Designing a Minibinder for the PhaE Subunit of Poly(3-hydroxyalkanoate) Polymerase

The target is the poly(3-hydroxyalkanoate) polymerase subunit PhaE from Alphaproteobacteria; the sequence shown may be one domain of it.

Target sequence: MKKNSNKAMAGKLINLRFVVWQFVRIMVQLENSSRARGQKNASTLYSYWRPAWQEIDNRLTETGKSDANAFSDLMMEQEVVLDCRNKTDLNELFRTLENVINQLKAEIKAASGNARVITDLKFERTELETLLRRLRKIGKSENKNTKKI

The binder is an 80-residue minibinder built from three helices.

Starting binder sequence: MEEEEEEVEELKAYIEFMADIFKKKFGGNEEAINDILEIVKYVLEKLEKAEKKGKSPSSLVYLFLIRLAFRYRRFKKKRA

Modelled complex:
């Protein structure tokens, strides 16, 4: 049988850009969602992004052993570029981000009286809301261009 | 591999190890050190209860690491 066509080099559907901490947060949520449903790593998107996740985890571990500045720069300044193969991947990403944002909203309400925790939660929520809006615009653009010629 | 209490103990040790690395960078800045200790206490409390909520204990470590990076970034900005 034919296997993987390597049209992937020319046939990538959607290039998505994430700050590393955003990617980490997404992968954590994908794992937790699968675990909550009683499925271990059943997410198709999690499996597809697993090699990038392993690479980032290795870099975080290596950097975190001795250099707080490099660790913070990796998390906060570096970006990772990933692809969604199809609409199923993209929709799973959207649902994942929506779930994280809703969890953050609930945590903010529950954290009354702790201003520093609330500040961290609001920053995270705002950044992920901005990311989700950007990704949805990209998704709409790709729908108009799918399968022409 | 199935010993959840051993996994939690290892994760606690890692959280404290990472907190120590960042505390050393803050020098004698008590406010920054107290911020790190607050994050540690928050995560350790959640880690003790993670099994009851269907969440992976190791996932809480990554959330801790994200918060640590947020706080260090803010510390650097205040200094600059």
């Amino acid at each position: 049988m034919k296997k993987n066509s390597n049209k992937a080099m020319a046939g990538k559907l959607i290039n998505l850009r994430f700050v590393v901490w955003q990617f980490v947060r997404i992968m954590v949520q994908l794992e937790n969602s699968s675990r909550a449903r009683g499925q271990k790593n059943a997410s198709t998107l999690y499996s597809y992004w697993r090699p990038a996740w392993q690479e980032i985890d290795n870099r975080l571990t290596e950097t975190g052993k001795s250099d707080a500045n490099a660790f913070s720069d990796l998390m906060m300044e570096q970006e990772v570029v990933l692809d969604c193969r199809n609409k199923t991947d993209l929709n799973e990403l959207f649902r994942t981000l929506e779930n994280v944002i809703n969890q953050l909203k609930a945590e903010i309400k529950a954290a009354s009286g702790n201003a520093r925790v609330i500040t961290d939660l609001k920053f995270e929520r705002t950044e992920l809301e901005t990311l989700l809006r950007r990704l949805r615009k990209i998704g709409k653009s790709e729908n108009k261009n799918t399968k022409k010629i | 591999m199935e010993e959840e209490e051993e996994e939690v103990e290892e994760l606690k040790a890692y959280i404290e190890f990472m907190a120590d690395i960042f505390k050393k960078k803050f020098g004698g800045n008590e406010e920054a050190i107290n911020d790190i200790l607050e994050i540690v206490k928050y995560v350790l409390e959640k880690l003790e209860k993670a099994e009851k909520k269907g969440k992976s204990p190791s996932s809480l470590v990554y959330l801790f690491l994200i918060r640590l990076a947020f706080r260090y970034r803010r510390f650097k900005k205040k200094r600059a």

All structures and binding outcomes described here were computed, and none was measured. Whether any of these designs binds in reality is unknown.

The site on the target is mostly helical. Its greasy surface includes Trp21, Val24, Val28, Phe71, Met75, Met76 and Phe123. Around this lie charged residues, among them Arg25, Asp57, Glu77, Arg116, Asp120 and Glu124, and a stretch of small residues that includes Gly64, Ser66, Ala68 and Ser72. In the starting design, binder helix 1 met the target around Gly64 to Phe71, helix 2 reached Asn114 and Arg116, and helix 3 made most of the remaining contacts. Each design below was compared with the best one so far, called the baseline, and replaced it only if it was predicted to bind better.

1. Two substitutions were made in binder helix 3: arginine in place of Tyr62 and tryptophan in place of Tyr72. Tyr62 had packed against target Val24, Val28, Trp53 and Asp57, with a hydrogen bond to Asp57. Tyr72 had packed against target Ala68, Asn69 and Ser72. Predicted binding was essentially unchanged, so the starting design remained the baseline. Arg62 formed a salt bridge with Asp57 but no longer packed on Val24, while Trp72 kept its contacts and gained a hydrogen bond to Asn69. A positive charge suits Asp57, which may have offset the lost packing.

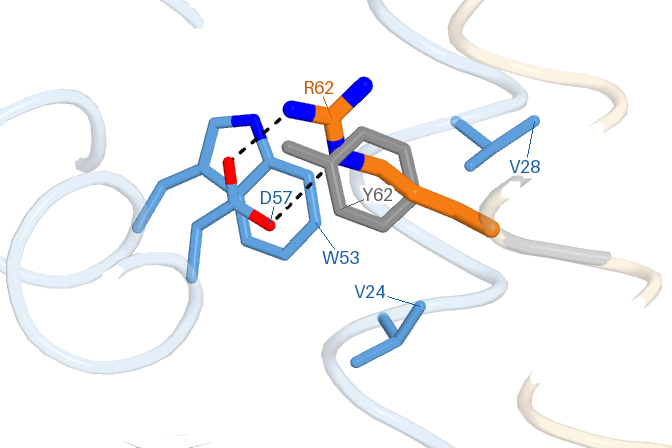
Arginine in place of Tyr62, near target Val24, Val28, Trp53 and Asp57, with the old side chain in gray, the new one in orange and the target in blue. The close-ups each come from a single predicted structure, whose polar contacts are dashed; the text goes by what most predictions agree on, which may be fewer bonds.

2. This design combined glutamate in place of Asp35 (helix 2), glycine in place of Ser56 (loop), and phenylalanine in place of Arg67 and glycine in place of Ala69 (both helix 3). Asp35 had paired with target Arg116. Ser56 had packed on Arg35 and made a backbone hydrogen bond to Asn32. Arg67 had packed on Asp120 and formed a salt bridge with Glu124, and Ala69 had packed on Met75 and Met76. The result was a poorer predicted binder, and the baseline stood. Glu35 kept the salt bridge, but Gly56 had no steady contact and Gly69 only a slight one. Phe67 packed on Val117, Asp120 and Leu121, yet an uncharged ring cannot replace a salt bridge, which may be part of the loss.

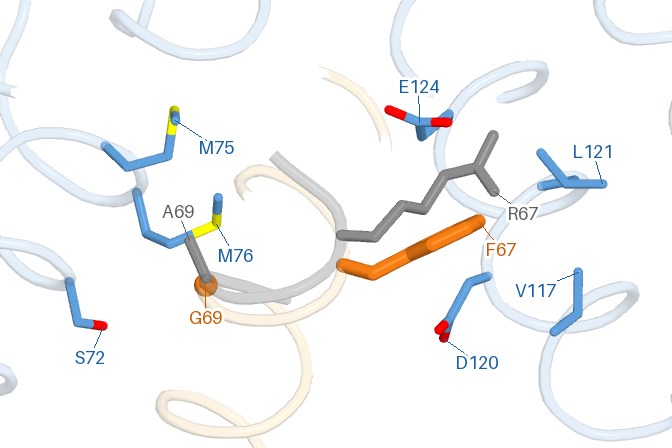
Phenylalanine in place of Arg67 and glycine in place of Ala69, near target Ser72, Met75, Met76, Val117, Asp120, Leu121 and Glu124.

3. Two helix 3 residues changed: phenylalanine replaced Ala69, which had packed on target Met75 and Met76, and isoleucine replaced Lys76, which had formed a salt bridge with target Asp73. Predicted binding was much weaker, and the baseline was kept. The model did not place this binder reliably, so its new contacts cannot be read. A large ring where a small methyl group had fitted is one plausible cause, though the loss of the lysine's charge could also have contributed.

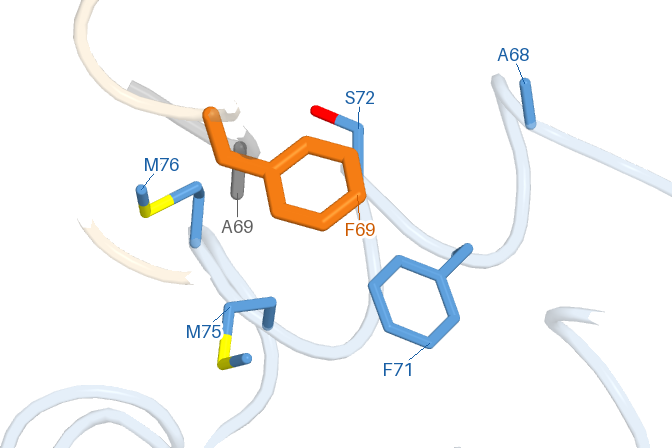
Phenylalanine in place of Ala69, near target Ala68, Phe71, Ser72, Met75 and Met76.

4. Alanine in place of Leu65 and tyrosine in place of Arg73 were tried together in helix 3. Leu65 had packed on target Phe71; Arg73 had packed on Met76 and formed a salt bridge with Glu77. This design was a poorer predicted binder, leaving the baseline unchanged. Ala65 still touched Phe71, and Tyr73 packed on Met76 and Glu77 with a hydrogen bond to Glu77. The likely costs are a smaller greasy surface at position 65 and the loss of a positive charge facing Glu77, but the pair cannot be separated.

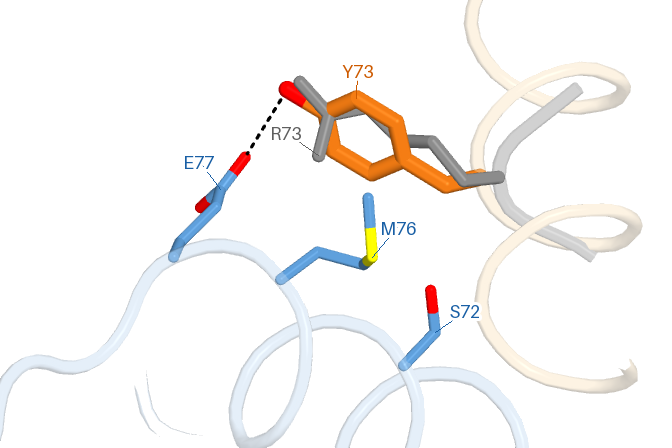
Tyrosine in place of Arg73, near target Ser72, Met76 and Glu77.

5. Leucine took the place of Ile21 in helix 1, and serine the place of Ala69 in helix 3. Ile21 had packed on target Lys65, and Ala69 on Met75 and Met76. Predicted binding was stronger, and this design became the new baseline. Leu21 now packed on Gly64, Ser66 and Ala68, while Ser69 held both methionine contacts. Leucine's differently branched side chain may suit this run of small residues better, and serine adds little bulk; which substitution mattered more is unknown.

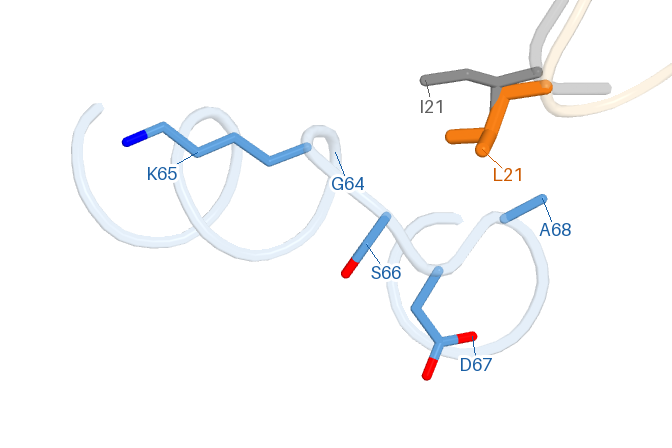
Leucine in place of Ile21, near target Gly64, Lys65, Ser66, Asp67 and Ala68.

6. Four substitutions were made: tyrosine in place of Asn34 (helix 2), and in helix 3 methionine in place of Tyr62, tyrosine in place of Leu63 and valine in place of Phe70. Asn34 had made only slight contact with target Arg116. Tyr62 had its packing on Val24, Val28, Trp53 and Asp57 and its hydrogen bond to Asp57; Leu63 had packed on Arg25, and Phe70 on Trp21, Met76, Phe123 and Glu124. The design was a poorer predicted binder, so the baseline carried on. Met62 kept only Val24 and Val28, Tyr63 packed on Arg25 and Leu121, and Val70 kept only Met76 and Phe123. Methionine cannot make the tyrosine's side-chain hydrogen bond, and valine is smaller than phenylalanine; both probably contributed.

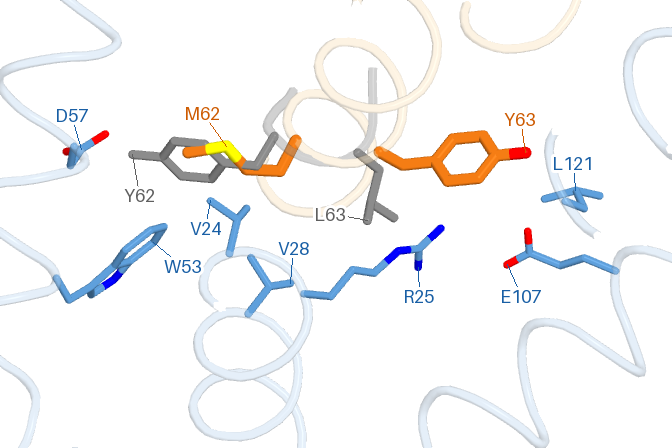
Methionine in place of Tyr62 and tyrosine in place of Leu63, near target Val24, Arg25, Val28, Trp53, Asp57, Glu107 and Leu121.

7. Here alanine replaced Phe22 in helix 1, while in helix 3 isoleucine replaced Leu65, leucine replaced Ile66 and glutamine replaced Arg71. Phe22 had packed on target Ala68, Phe71 and Ser72, and Leu65 on Phe71. Ile66 had packed on Trp21, Val24, Arg25 and Met75, and Arg71 had packed on and formed a salt bridge with Asp120. Predicted binding was much weaker, and the baseline held. No dependable placement emerged, so the new contacts are unknown. Losing the large ring at position 22 and the charge at position 71 are both reasonable suspects.

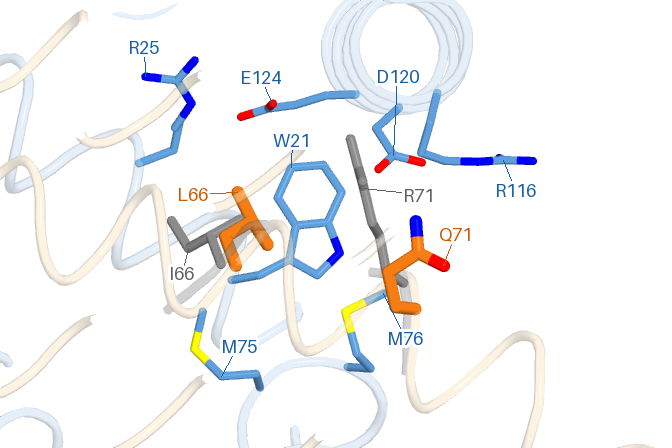
Leucine in place of Ile66 and glutamine in place of Arg71, near target Trp21, Arg25, Met75, Met76, Arg116, Asp120 and Glu124.

8. Glutamate in place of Asp35 (helix 2) was combined with methionine in place of Phe70 (helix 3). Asp35 had formed a salt bridge with target Arg116; Phe70 had packed on Trp21, Met76, Phe123 and Glu124. The design was level with the baseline, which was retained. Glu35 kept its salt bridge, and Met70 exchanged Trp21 for Asp120 while holding its other contacts. Both substitutions preserved the character of the original side chain, charge in one case and greasy bulk in the other, which fits the small effect.

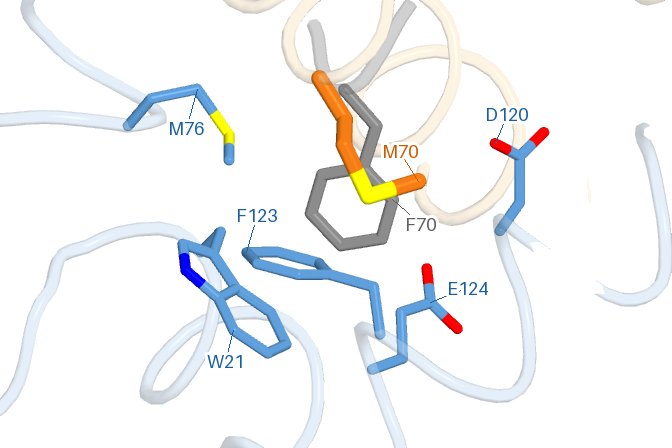
Methionine in place of Phe70, near target Trp21, Met76, Asp120, Phe123 and Glu124.

9. Three helix 3 substitutions followed: histidine in place of Leu63, histidine in place of Tyr72 and lysine in place of Arg73. Leu63 had packed on target Arg25. Tyr72 had packed on Asn69 and Ser72, with a hydrogen bond to Asn69, and Arg73 had packed on Met76 and formed a salt bridge with Glu77. Predicted binding did not change appreciably, and the baseline stayed. His63 added a hydrogen bond to Arg25, His72 added one to Ser72, and Lys73 formed salt bridges with Asp73 and Glu77. Polar or charged character was conserved at positions 72 and 73, which may explain the tolerance.

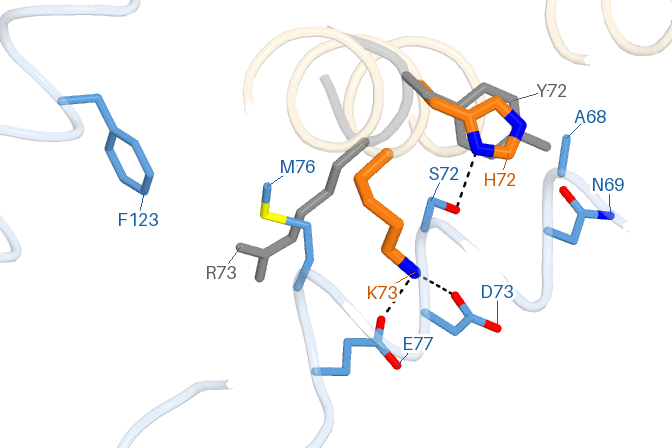
Lysine in place of Arg73 and histidine in place of Tyr72, near target Ala68, Asn69, Ser72, Asp73, Met76, Glu77 and Phe123.

10. Again in helix 3, aspartate replaced Leu63, valine replaced Leu65 and lysine replaced Arg73. Before the change, Leu63 had packed on target Arg25, Leu65 on Phe71, and Arg73 on Met76 with a salt bridge to Glu77. The outcome was a poorer predicted binder, and the baseline was not replaced. Asp63 gained a salt bridge with Arg25 but also sat near the like-charged Glu124, Val65 still packed on Phe71, and Lys73 lost its salt bridge. Repulsion between Asp63 and Glu124 may have offset the attraction to Arg25.

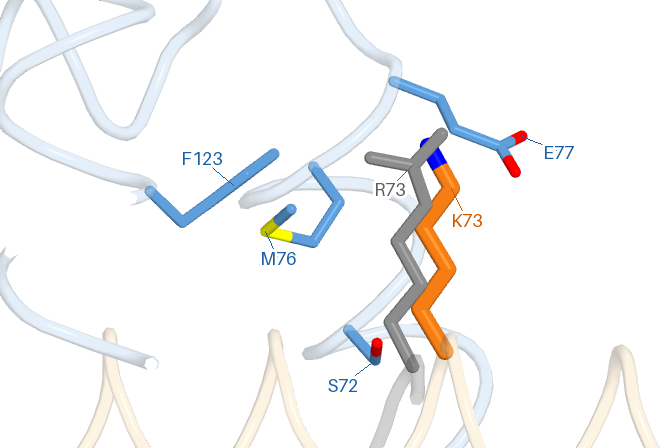
Lysine in place of Arg73, near target Ser72, Met76, Glu77 and Phe123.

11. This design had leucine in place of Glu31 and methionine in place of Asn34, both in helix 2, with tyrosine in place of Arg67 and leucine in place of Ser69 in helix 3. Glu31 and Asn34 had made only slight contact with target Arg116. Arg67 had packed on Asp120, and Ser69 on Met75 and Met76. Predicted binding was much weaker, so the baseline was unaltered. Tyr67 gained contacts with Leu121 and Glu124, and Leu69 gained Phe71 and Ser72, but Leu21 lost Gly64 and Ser66, and Phe22 lost Phe71. The larger Leu69 may have disturbed the neighboring fit; extra contacts alone did not help.

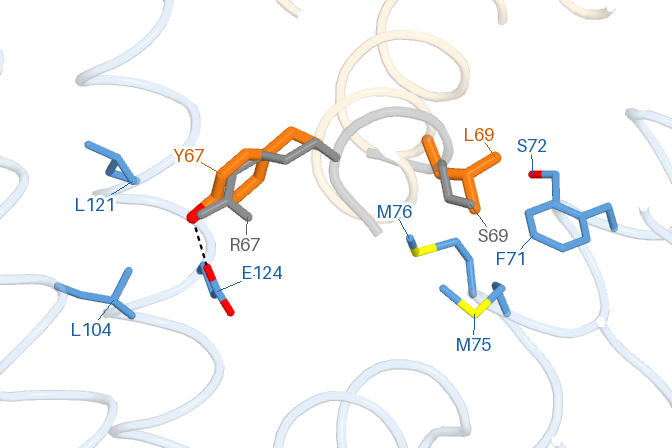
Leucine in place of Ser69 and tyrosine in place of Arg67, near target Phe71, Ser72, Met75, Met76, Leu104, Leu121 and Glu124.

12. In helix 3, alanine replaced Ser59, histidine replaced Leu63 and methionine replaced Phe70. Ser59 had packed on target Val28, Leu63 on Arg25, and Phe70 on Trp21, Met76, Phe123 and Glu124. This was a better predicted binder and became the baseline. Ala59 made only slight contact, His63 still packed on Arg25, and Met70 packed on Met76, Asp120 and Phe123. Elsewhere, Arg67 formed a salt bridge with Asp120 and Tyr42 a hydrogen bond to Glu107. Those polar gains may have helped, but no single substitution can be credited.

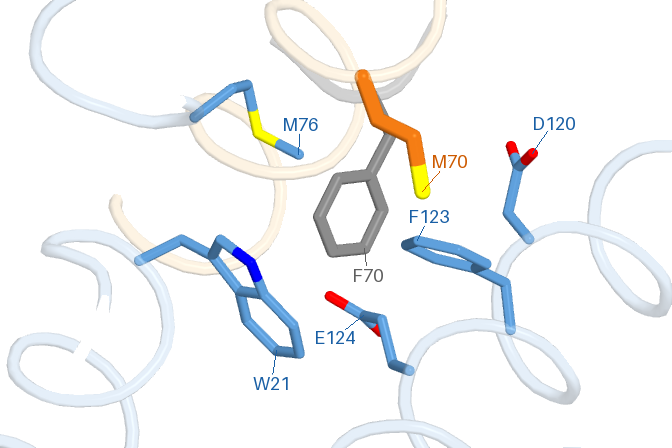
Methionine in place of Phe70 in the design that also carried Ala59 and His63, near target Trp21, Met76, Asp120, Phe123 and Glu124.

13. Lysine in place of Leu21 (helix 1) was joined by asparagine in place of Tyr72 and tyrosine in place of Arg73 (helix 3). Leu21 had packed on target Gly64, Ser66 and Ala68; Tyr72 had packed on Asn69 and Ser72 and hydrogen-bonded to Asn69; Arg73 had packed on Met76 and paired with Glu77. Predicted binding was much weaker, and the baseline remained. Lys21 packed on Gly64 and Lys65 and hydrogen-bonded to the backbone of Lys65, Asn72 kept hydrogen bonds to Asn69 and Ser72, and Tyr73 hydrogen-bonded to Glu77. Placing one lysine against another is unfavorable in charge, a likely contributor.

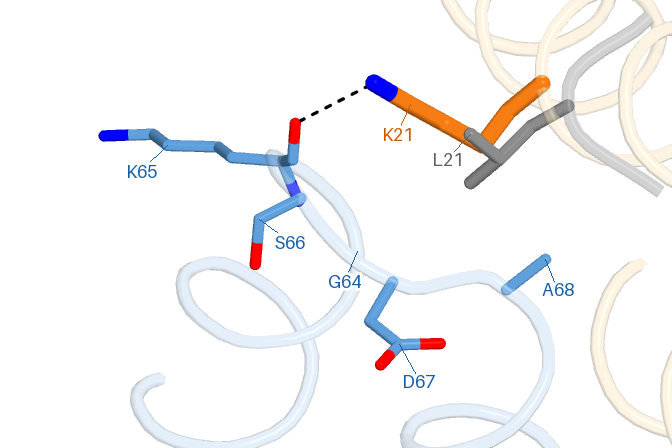
Lysine in place of Leu21, near target Gly64, Lys65, Ser66, Asp67 and Ala68.

14. Alanine stood in for Glu31 in helix 2, and aspartate for Ser69 in helix 3. Glu31 had formed a salt bridge with target Arg116. Ser69 had packed on Ser72, Met75 and Met76, with a backbone hydrogen bond to Ser72. The design was a far poorer predicted binder, and the baseline persisted. Its placement was too uncertain for contacts to be read. A negative charge beside two methionines is a poor match in polarity, and the salt bridge from position 31 could not form; either may matter.

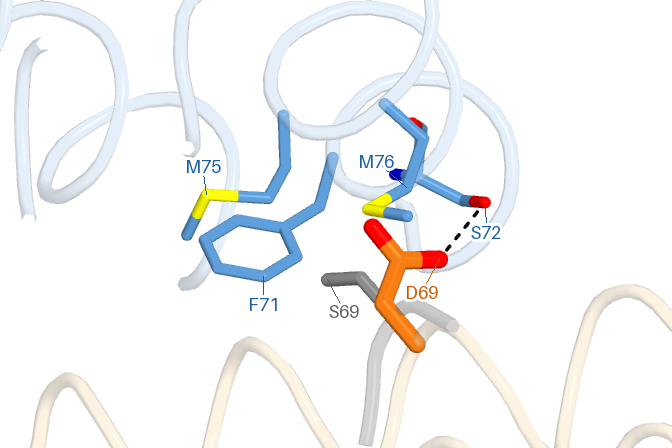
Aspartate in place of Ser69, near target Phe71, Ser72, Met75 and Met76.

15. Serine in place of Phe22 (helix 1) was paired with lysine in place of Arg71 (helix 3). Phe22 had packed on target Ala68, Phe71 and Ser72; Arg71 had formed a salt bridge with Asp120 and a side-chain hydrogen bond to the backbone of Arg116. Predicted binding fell greatly, and the baseline was kept. Ser22 had no steady contact, and Leu21 lost Gly64 and Ser66. Lys71 retained the salt bridge but not the hydrogen bond. The small, polar serine probably could not fill the phenylalanine's place against Phe71.

16. Four positions changed: leucine in place of Phe17 and tyrosine in place of Phe22 (helix 1), proline in place of Asp35 (helix 2) and tryptophan in place of Arg67 (helix 3). Phe17 had packed on target Lys65, and Phe22 on Ala68, Phe71 and Ser72; Asp35 had paired with Arg116, and Arg67 with Asp120. This was a far poorer predicted binder, so the baseline was undisturbed. Leu17 had no steady contact, Tyr22 gained hydrogen bonds but lost Phe71, and Pro35 lost the salt bridge. Trp67 packed on Val117, Asp120 and Leu121 and hydrogen-bonded to Glu124. Proline tends to disrupt helices, so it is a strong suspect among the four.

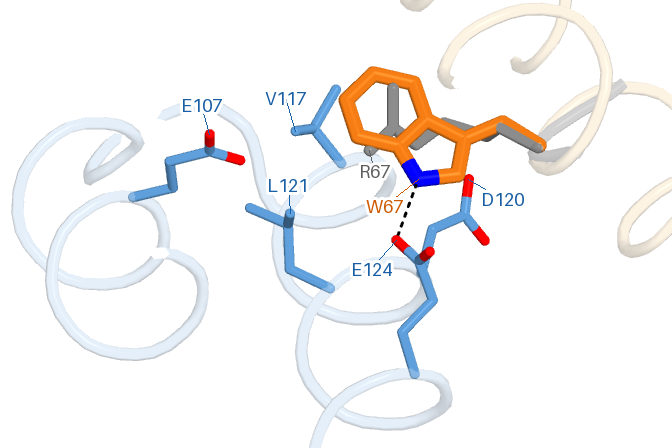
Tryptophan in place of Arg67, near target Glu107, Val117, Asp120, Leu121 and Glu124.

17. Aspartate in place of Glu31 (helix 2) accompanied methionine in place of Ser69 (helix 3). Glu31 had formed a salt bridge with target Arg116, and Ser69 had packed on Ser72, Met75 and Met76 with a backbone hydrogen bond to Ser72. Predicted binding was much weaker, and the baseline was unchanged. Asp31 had no steady contact, perhaps because its side chain is shorter. Met69 kept the packing and added Phe71, but the backbone hydrogen bond was gone.

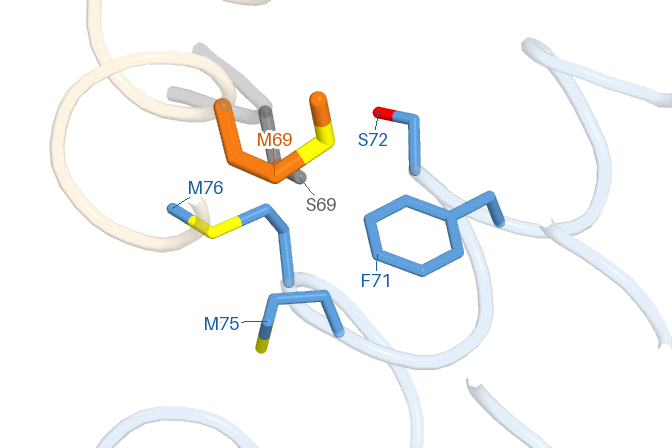
Methionine in place of Ser69, near target Phe71, Ser72, Met75 and Met76.

18. The substitutions were valine in place of Ile15 (helix 1), asparagine in place of Ser56 (loop), and tryptophan in place of Arg71 and leucine in place of Arg79 (helix 3). Ile15 and Arg79 had no steady contact. Ser56 had only brushed target Asn32 and Arg35, while Arg71 had formed a salt bridge with Asp120 and a side-chain hydrogen bond to the backbone of Arg116. Predicted binding was stronger, and this design became the baseline. Asn56 hydrogen-bonded to Asn32, a match of polar groups that may have helped. Trp71 lost its predecessor's contacts and, like Val15 and Leu79, had no steady ones, so the contacts do not fully explain the gain.

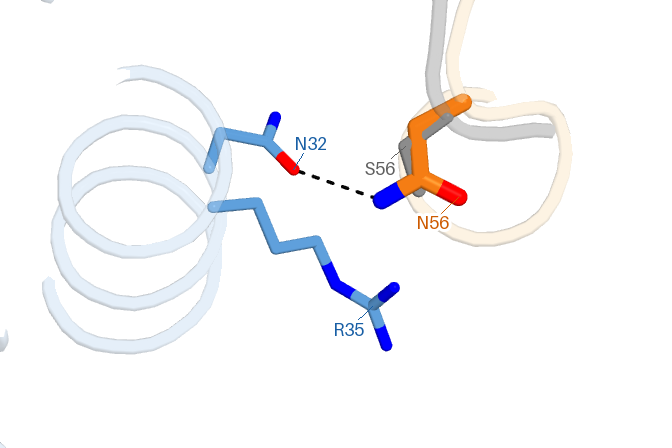
Asparagine in place of Ser56, near target Asn32 and Arg35.

19. Glutamate in place of Asp35 and lysine in place of Leu37 (helix 2) were combined with asparagine in place of His63 and lysine in place of Arg74 (helix 3). Asp35 had paired with target Arg116 and Arg74 with Asp120; His63 had packed on and hydrogen-bonded to Arg25; Leu37 had no steady contact. The design performed about as well as the baseline, which stayed in place. Glu35, Asn63 and Lys74 all preserved the earlier interactions, and Lys37 still touched nothing steadily. Like-for-like chemistry probably accounts for the small effect.

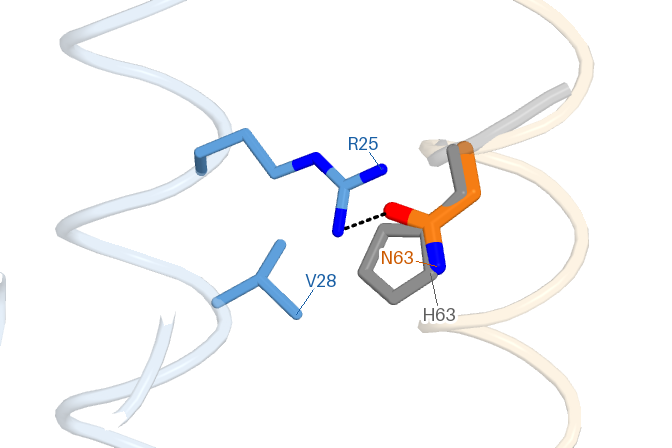
Asparagine in place of His63, near target Arg25 and Val28.

The best design overall was the one from paragraph 18, a far better predicted binder than the starting design.

Final binder sequence: MEEEEEEVEELKAYVEFMADLFKKKFGGNEEAINDILEIVKYVLEKLEKAEKKGKNPSALVYHFLIRLSMWYRRFKKKLA

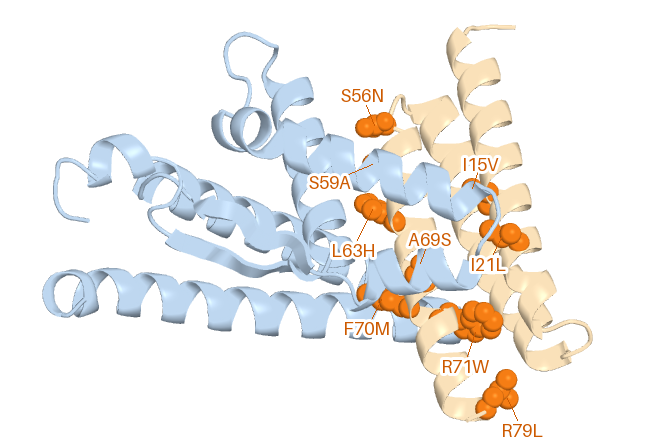
The whole final complex, with the target in pale blue, the binder in pale orange and the side chains that differ from the starting design as orange spheres.

What the predictions favor for this target is a greasy core with matched charges around it. In binder helix 1, position 21 favors leucine against Gly64, Ser66 and Ala68, and position 22 favors phenylalanine against Ala68 and Phe71; alanine, serine and tyrosine there all appeared in much weaker designs. In helix 3, leucine at 65 and isoleucine at 66 are best kept, and position 70 accepts phenylalanine or methionine near Met76 and Phe123.

Position 69 favors a small residue, serine above all, beside Met75 and Met76. Phenylalanine, leucine, methionine and aspartate there each came with a large loss, though always alongside another substitution. Tyr62 suits the mixed surface of Val24, Val28, Trp53 and Asp57, with arginine a tolerated alternative. Position 63, facing Arg25, suits neutral polar residues such as histidine or asparagine.

Around the rim, an acid at 35 suits Arg116, and a basic residue at 74 suits Asp120. Arginine is the safest choice at 73 near Glu77, and at 67, where every aromatic replacement came in a weaker design. Position 71 is less clear: glutamine and lysine accompanied large losses, yet tryptophan belongs to the best design. In the loop, Asn56 suits Asn32. The main things to avoid are bulk or negative charge at 69, lost aromatic bulk at 22, a positive charge at 21 beside Lys65, and proline within helix 2. Because most substitutions were tested in groups, these remain preferences rather than proven rules.